User: What is the target, and where does the binder sit?

Advisor: It is a methionyl/leucyl tRNA synthetase domain-containing protein from unclassified Elusimicrobiota, possibly just one domain. The binder, a nanobody, covers a helix, neighbouring strands and several loops. All structures and binding effects here are computed, not measured.

User: Here are the sequences, numbered sequentially rather than by an antibody scheme.

Target: MFRVEVKCPRCGKSLMDKKHLIDGKPSIAVKLTYAGKNAMLYLSSIYGSYSVRTDLNIPKSKIAGFRCPHCDADLKSTRKCDICNAQMVAFDLKEGGQVQICSRRGCKKHIVEFENPQTELEAFYKSYIKAYGE

Starting nanobody: QVQLQESGGGVVGPGGSLRLACAFSGRNISDFLMAWFRQTPGEERDFVAAIGALSLKTSYGDFVEGRFTITRDNAKNTVNLQMNFLKPEDTADYYCAALDRSGDNFGELYWGQGTQVTVSS

Predicted starting complex, target first:
Amino acid sequence: MFRVEVKCPRCGKSLMDKKHLIDGKPSIAVKLTYAGKNAMLYLSSIYGSYSVRTDLNIPKSKIAGFRCPHCDADLKSTRKCDICNAQMVAFDLKEGGQVQICSRRGCKKHIVEFENPQTELEAFYKSYIKAYGE
Amino acid sequence: QVQLQESGGGVVGPGGSLRLACAFSGRNISDFLMAWFRQTPGEERDFVAAIGALSLKTSYGDFVEGRFTITRDNAKNTVNLQMNFLKPEDTADYYCAALDRSGDNFGELYWGQGTQVTVSS
């Protein structure tokens, strides 16, 4: 597992919150909306962790709204989750690239892509060679 | 289980064109960064082209010099490499690769069996 730092895709401001720790690290803080109510959502910044904290009670399997706490932009992307067909939610990586998570309560779908496909692929290829020998 | 199968290789004269295809199965290709590598005997595989899963950004090895185009068709679970203006130095085995971008399988790298491209002078 690895830690990510993210920013809003619209306004570019950091979504990291050092005052609210999840898994011992600064959380990803966003505005969560459901049924006309809103609250902050704090997500683990550790990729692969599902630890979260929020005061908003969303029934299992319901789709929530996700908004930037700085500019109020809708963070849903055009990508649909291939598990449950809900819209994905997108965050830009600080160093370039993007991470997306499913907007449905209880769905564990998430995906990450870094800025440069060639650089990333060559790094994993070098790791692959070390693991399987050449 | 993820499987990759290349096709479209063959023999062509200098300046000719070939279109390689990679059939992807077992998972949804939209979760994968897709790529082509090539290899000559006795050497490591060289990066040829890649196309992102989320951004759909493309990247090419320097030797490509605008001659190759990678595209993906997520509905058909395929990725293609259009190769134009082929040179003898493009002679190699060409491999399709898939890098898993999804959560629990992040970083898994899958390879096809390869398809031979020969550019004879």

The binder's CDR2 Ser55 hydrogen-bonds to target Glu113 through backbone and side chain. How does S55P compare with the start?

Advisor: It probably underperforms. Proline makes no lasting contact, plausibly because it lacks both the hydroxyl and the backbone NH. The start remains the running best.

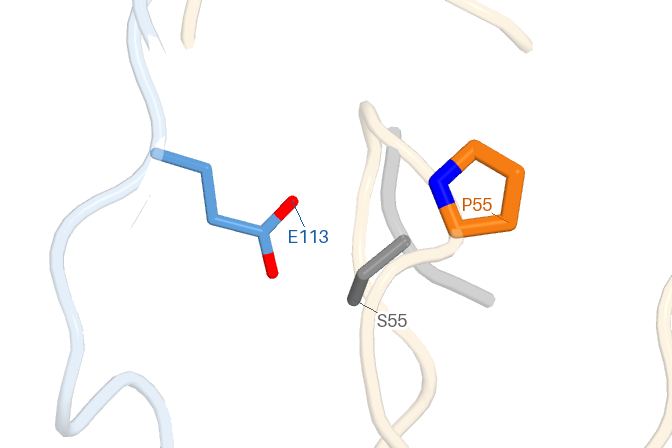
S55P beside target Glu113, with the old side chain gray, the new one orange and target residues blue. The close-ups each come from a single predicted structure, whose polar contacts are dashed; a bond that most other predictions lack is treated as absent in the text.

User: Binder Asp31, in CDR1, forms salt bridges with target Arg79 and Lys109, near Asp82. Does D31Q retain less affinity?

Advisor: Yes, less is predicted. Glutamine rests against target Asp82, Lys109 and Ile111 and hydrogen-bonds to Lys109, which apparently cannot repay the lost salt bridges.

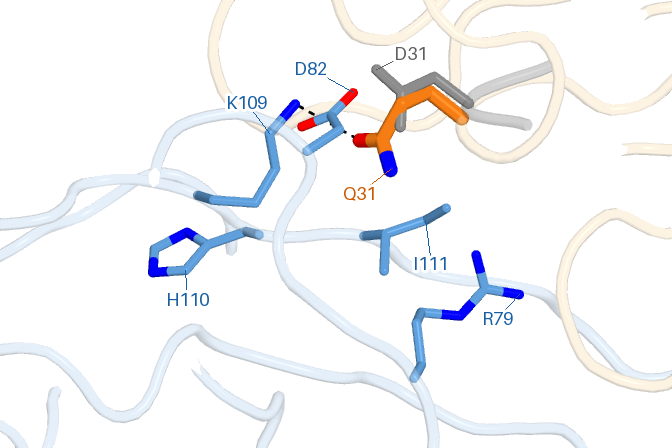
D31Q with target Arg79, Asp82, Lys109 and Ile111.

User: Binder Ser30 hydrogen-bonds to target Arg79. Does S30R sacrifice binding strength?

Advisor: No, predicted strength is preserved, though the mutation is not kept. Arginine retains the backbone bond and lies against Arg79, perhaps offsetting their like charges.

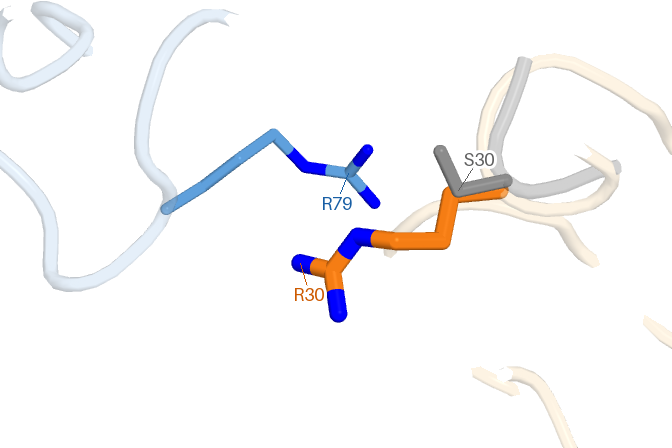
S30R with target Arg79.

User: Binder Phe106, in CDR3, contacts target Phe2, Tyr47, Val112, Phe114 and Phe124. Judge F106P: does binding drop?

Advisor: No, it holds steady in the model. Proline reaches only Phe2 and Tyr47, though new hydrogen bonds elsewhere may compensate. Phe106 stays.

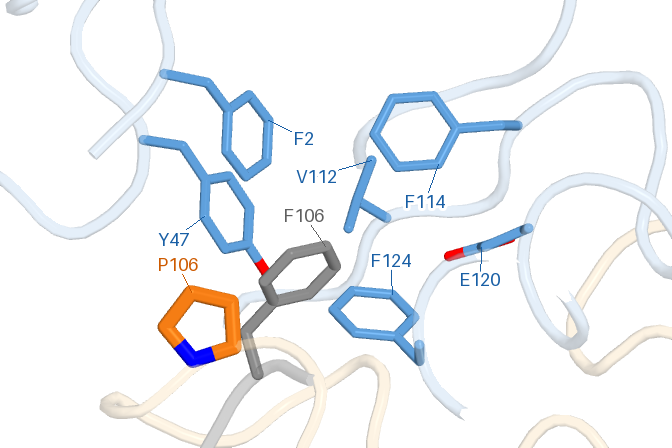
F106P with target Phe2, Tyr47, Val112, Phe114 and Phe124.

User: Binder Arg101 touches target Ile111, forms a salt bridge with Glu120, and bonds through its backbone to Tyr47 and Val112. Classify R101M: is binding increased, decreased or unchanged?

Advisor: Essentially unchanged, by prediction. Methionine keeps the backbone bonds and meets target Ile111, Val112 and Phe114, so the salt bridge looks dispensable. The start still leads.

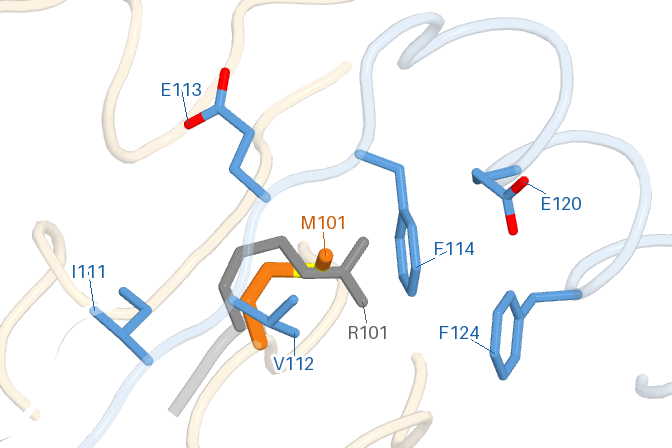
R101M with target Ile111, Val112, Phe114 and Glu120.

User: Binder Leu99 rests on the target helix at Leu121 and Phe124. Evaluate L99G against the running best.

Advisor: It probably falls short. Glycine only grazes Leu121, and the binder's Phe37 and Phe47 lose that residue too, suggesting that Leu99 supports a shared hydrophobic cluster.

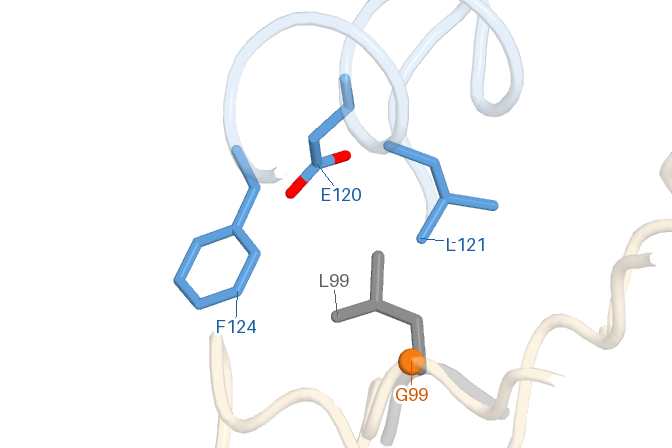
L99G with target Leu121 and Phe124.

User: Back to binder Arg101, the partner of target Glu120. Does R101E retain less affinity?

Advisor: No, it is predicted to hold far more and becomes the running best. Glutamate keeps the backbone bond to target Val112 and lies against Ile111 and Glu113, while binder Asn28 gains a bond to target Asp82. The contacts don't explain so large a gain, since Glu113 and Glu120 share its charge.

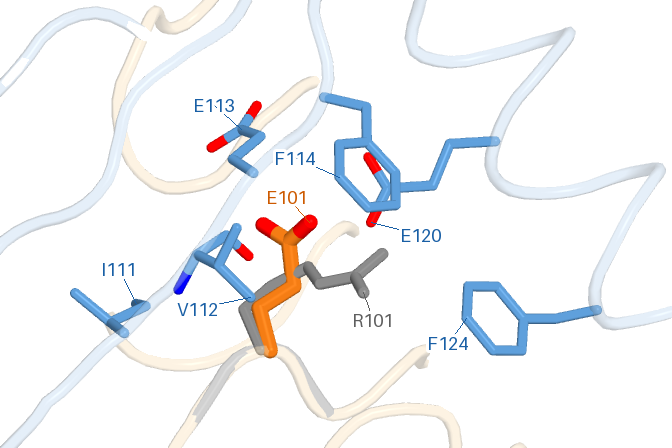
R101E with target Ile111, Val112, Glu113 and Glu120.

User: Binder Leu33 contacts target Pro117 and Leu121, and Ser55 bonds to Glu113. Does L33D with S55D sacrifice strength?

Advisor: Yes, predicted strength falls sharply, and the binder cannot be placed reliably. Carboxylates beside a hydrophobic patch and a glutamate could both be costly, but their effects are not separated.

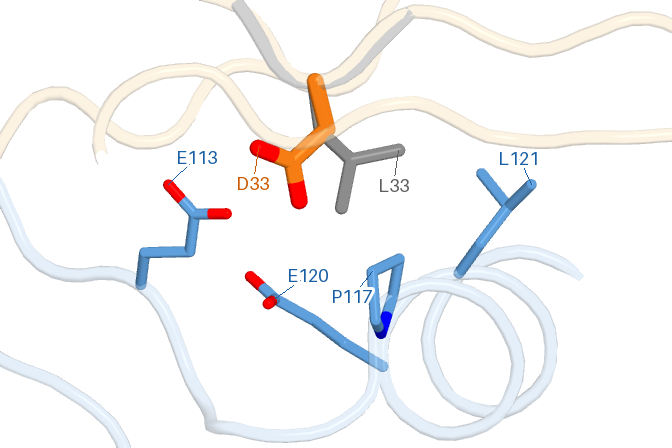
L33D, laid onto the earlier design's pose, with target Glu113, Pro117, Glu120 and Leu121.

User: Binder Glu101 meets target Ile111, Val112 and Glu113, while Phe106 sits among aromatics. Judge E101L with F106P: does binding drop?

Advisor: Yes, steeply in the model. Leucine touches target Ile111 and Glu120 but loses the Val112 backbone bond, and proline reaches only Tyr47 and Gly48. F106P was neutral earlier, which casts suspicion on E101L or the combination.

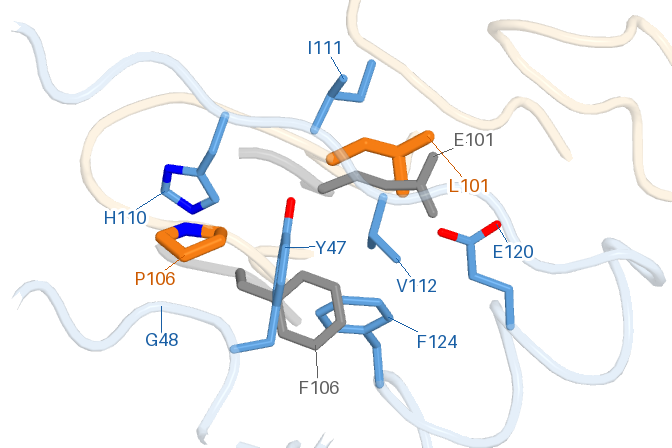
E101L and F106P with target Tyr47, Gly48, Ile111, Val112 and Glu120.

User: Binder Asp31 pairs with target Arg79 and Lys109, and Ser102 touches Ile111. Classify the effect of D31Y with S102G.

Advisor: Predicted binding is increased, and both mutations join the running best. Tyrosine covers target Asp82, Lys109 and Ile111 and bonds to the Asp82 backbone, while glycine makes little contact. The ring may fit where glutamine offered too little, or glycine may ease the loop; neither earns the credit alone.

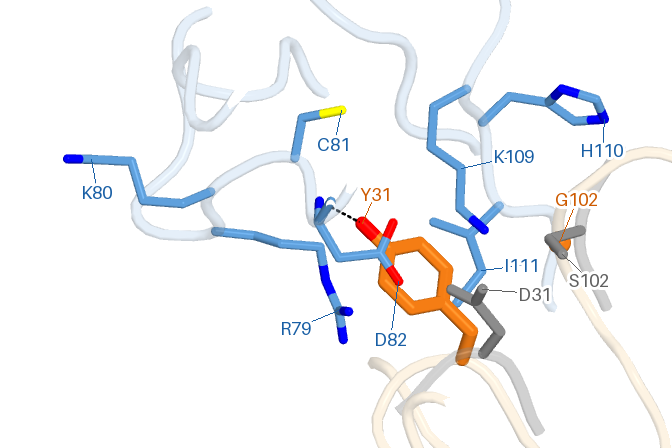
D31Y and S102G with target Arg79, Asp82, Lys109, His110 and Ile111.

User: Binder Leu33 now touches target Pro117, Glu120 and Leu121, and Ser55 bonds to Glu113. Evaluate L33A with S55L.

Advisor: This design probably outperforms the running best and replaces it. Leu55 keeps the backbone bond to Glu113 and adds contact with target Gly97 and Gln98. Ala33 makes little contact, but binder Ala35 and Arg45 return to the helix, which may let the nanobody sit more snugly.

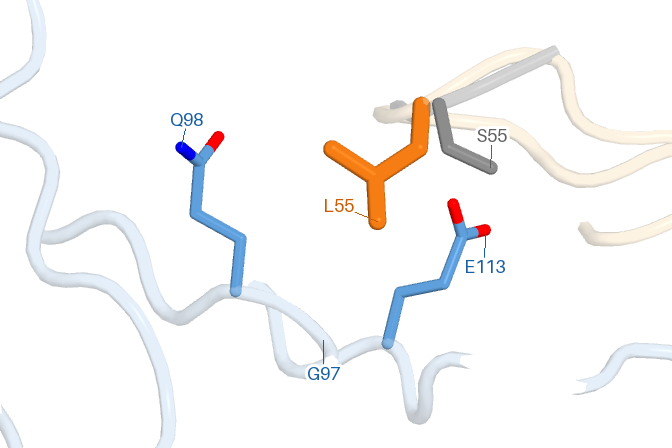
S55L with target Gly97, Gln98 and Glu113.

User: Binder Gly102 brushes target Lys109, His110 and Ile111, and Gly107 brushes Phe124. Does G102F with G107Y retain less affinity?

Advisor: Yes, far less is expected. Phenylalanine meets target Lys109 and tyrosine meets Glu120 and Phe124, but contacts elsewhere disappear. CDR3 may need the space or flexibility of at least one glycine.

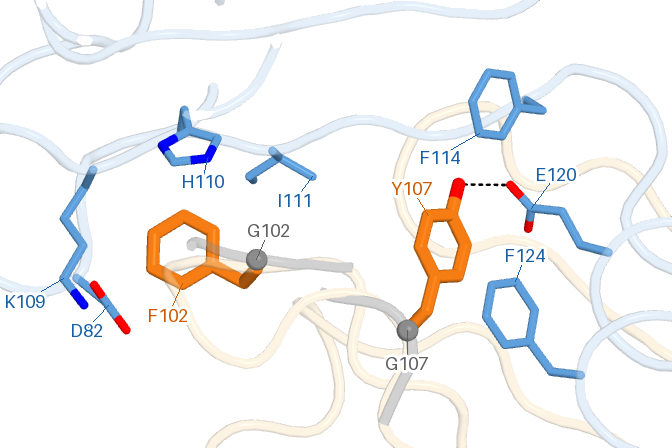
G102F and G107Y with target Lys109, His110, Ile111, Glu120 and Phe124.

User: Binder Tyr31 bonds to the target's Asp82 backbone, and Ala53 uses its own backbone to bond to Arg79 and Glu113. Does Y31W with A53K sacrifice strength?

Advisor: Yes, the prediction is weaker. Tryptophan spreads to target Cys81 and Met88, and lysine adds a bond to the Val112 backbone. However, both Tyr31's and binder Asn28's bonds to Asp82 vanish, which may outweigh the extra contact.

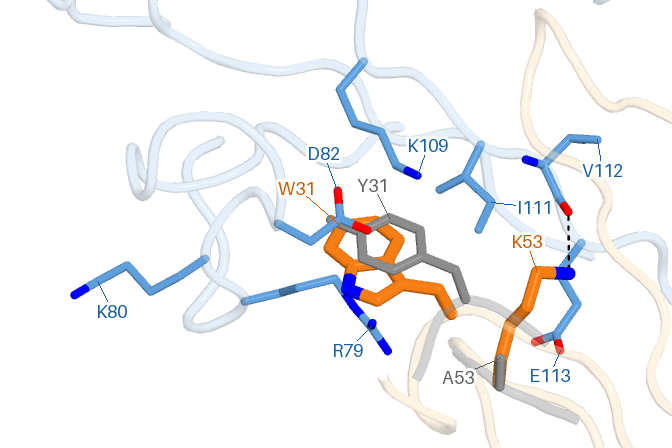
Y31W and A53K with target Arg79, Asp82, Val112 and Glu113.

User: Binder Leu54 nestles among target Arg79, Gln98, Gln100, Ile111 and Glu113, and Tyr31 bonds to Asp82. Judge Y31F with L54V: does binding drop?

Advisor: Yes, modelled binding drops. Phenylalanine lacks the hydroxyl for that bond, and the shorter valine no longer reaches Arg79 or Gln100. Either loss could be responsible.

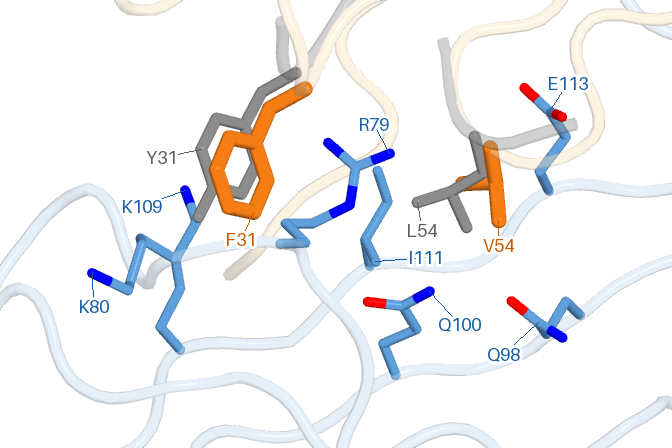
Y31F and L54V with target Arg79, Gln98, Gln100, Ile111 and Glu113.

User: Both of those binder residues also cover target Ile111. Classify the effect of Y31E with L54R.

Advisor: Greatly decreased, by prediction, with no dependable bound arrangement. Glutamate could be repelled by target Asp82 and arginine by Arg79, but that is conjecture.

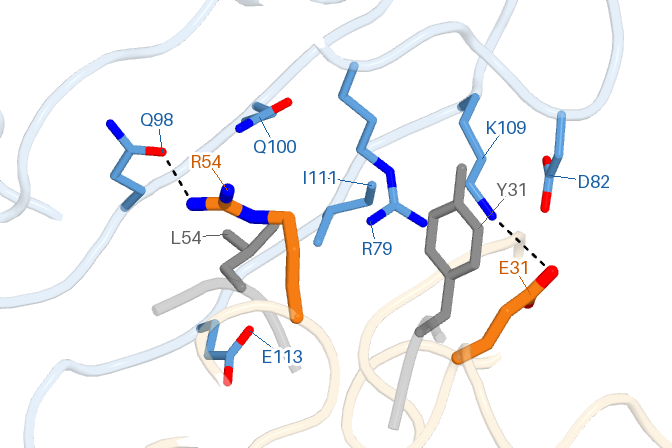
Y31E and L54R with target Arg79, Asp82, Lys109 and Ile111.

User: Binder Leu54 lies on the target's strands, and Leu99 on Glu120, Leu121 and Phe124. Evaluate L54Y with L99W.

Advisor: It probably underperforms by a wide margin. Tyrosine loses target Gln98 and Gln100, and tryptophan trades Phe124 for Tyr125 and bonds to Glu120. The binder shifts and its Asn28 and Ser30 lose their hydrogen bonds, suggesting too much bulk at one or both positions.

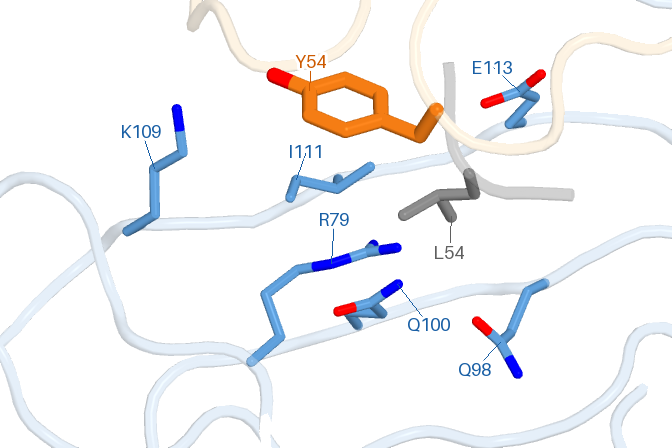
L54Y with target Arg79, Gln98, Gln100, Ile111 and Glu113.

User: Binder Leu109 lies against target Tyr125 and Tyr128. Does L109E retain less affinity?

Advisor: Yes, much less is predicted. Glutamate touches target Phe124 and bonds to the Tyr125 backbone, but gives up packing on both tyrosines. This aromatic surface is likely a poor home for a charge.

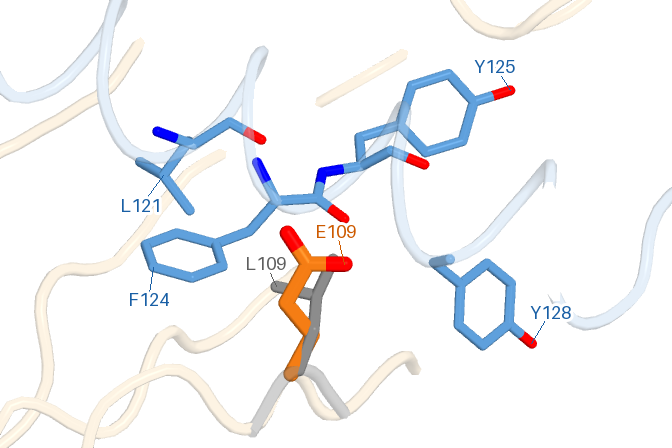
L109E with target Phe124, Tyr125 and Tyr128.

User: Which design is best overall?

Advisor: The one carrying D31Y, L33A, S55L, R101E and S102G. It is predicted to bind far better than the start, with a confidently modelled interface.

Final nanobody: QVQLQESGGGVVGPGGSLRLACAFSGRNISYFAMAWFRQTPGEERDFVAAIGALLLKTSYGDFVEGRFTITRDNAKNTVNLQMNFLKPEDTADYYCAALDEGGDNFGELYWGQGTQVTVSS

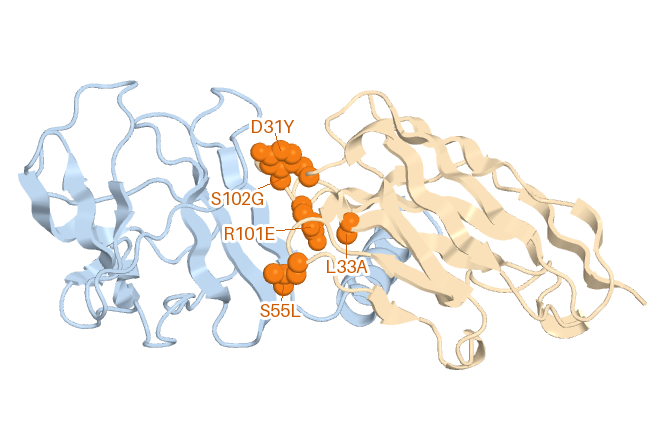
The final complex, with the target pale blue, the binder pale orange and side chains that differ from the start as orange spheres.

User: What does this target want from a binder?

Advisor: The predictions favor hydrophobic cover for the target helix at Leu121, Phe124, Tyr125 and Tyr128, supplied by the binder's Leu99, Leu109 and framework Phe37, Phe47 and Trp111. Along the target's strand, they favor backbone hydrogen bonds to His110, Val112 and Glu113 from binder positions 103, 101 and 53 to 55. Glutamate does best of the residues tried at 101, for unclear reasons.

They also favor binder Tyr31 against target Asp82, alongside Gly102, and leucines at 54 and 55, alongside a small Ala33, though these preferences come from paired mutations. Binder positions 30 and 106 each tolerate a substitution.

On the binder, they argue against proline at 55, glycine at 99 and glutamate at 109. They also disfavor paired charges at 33 and 55 or at 31 and 54, and paired large aromatics at 54 and 99 or at 102 and 107.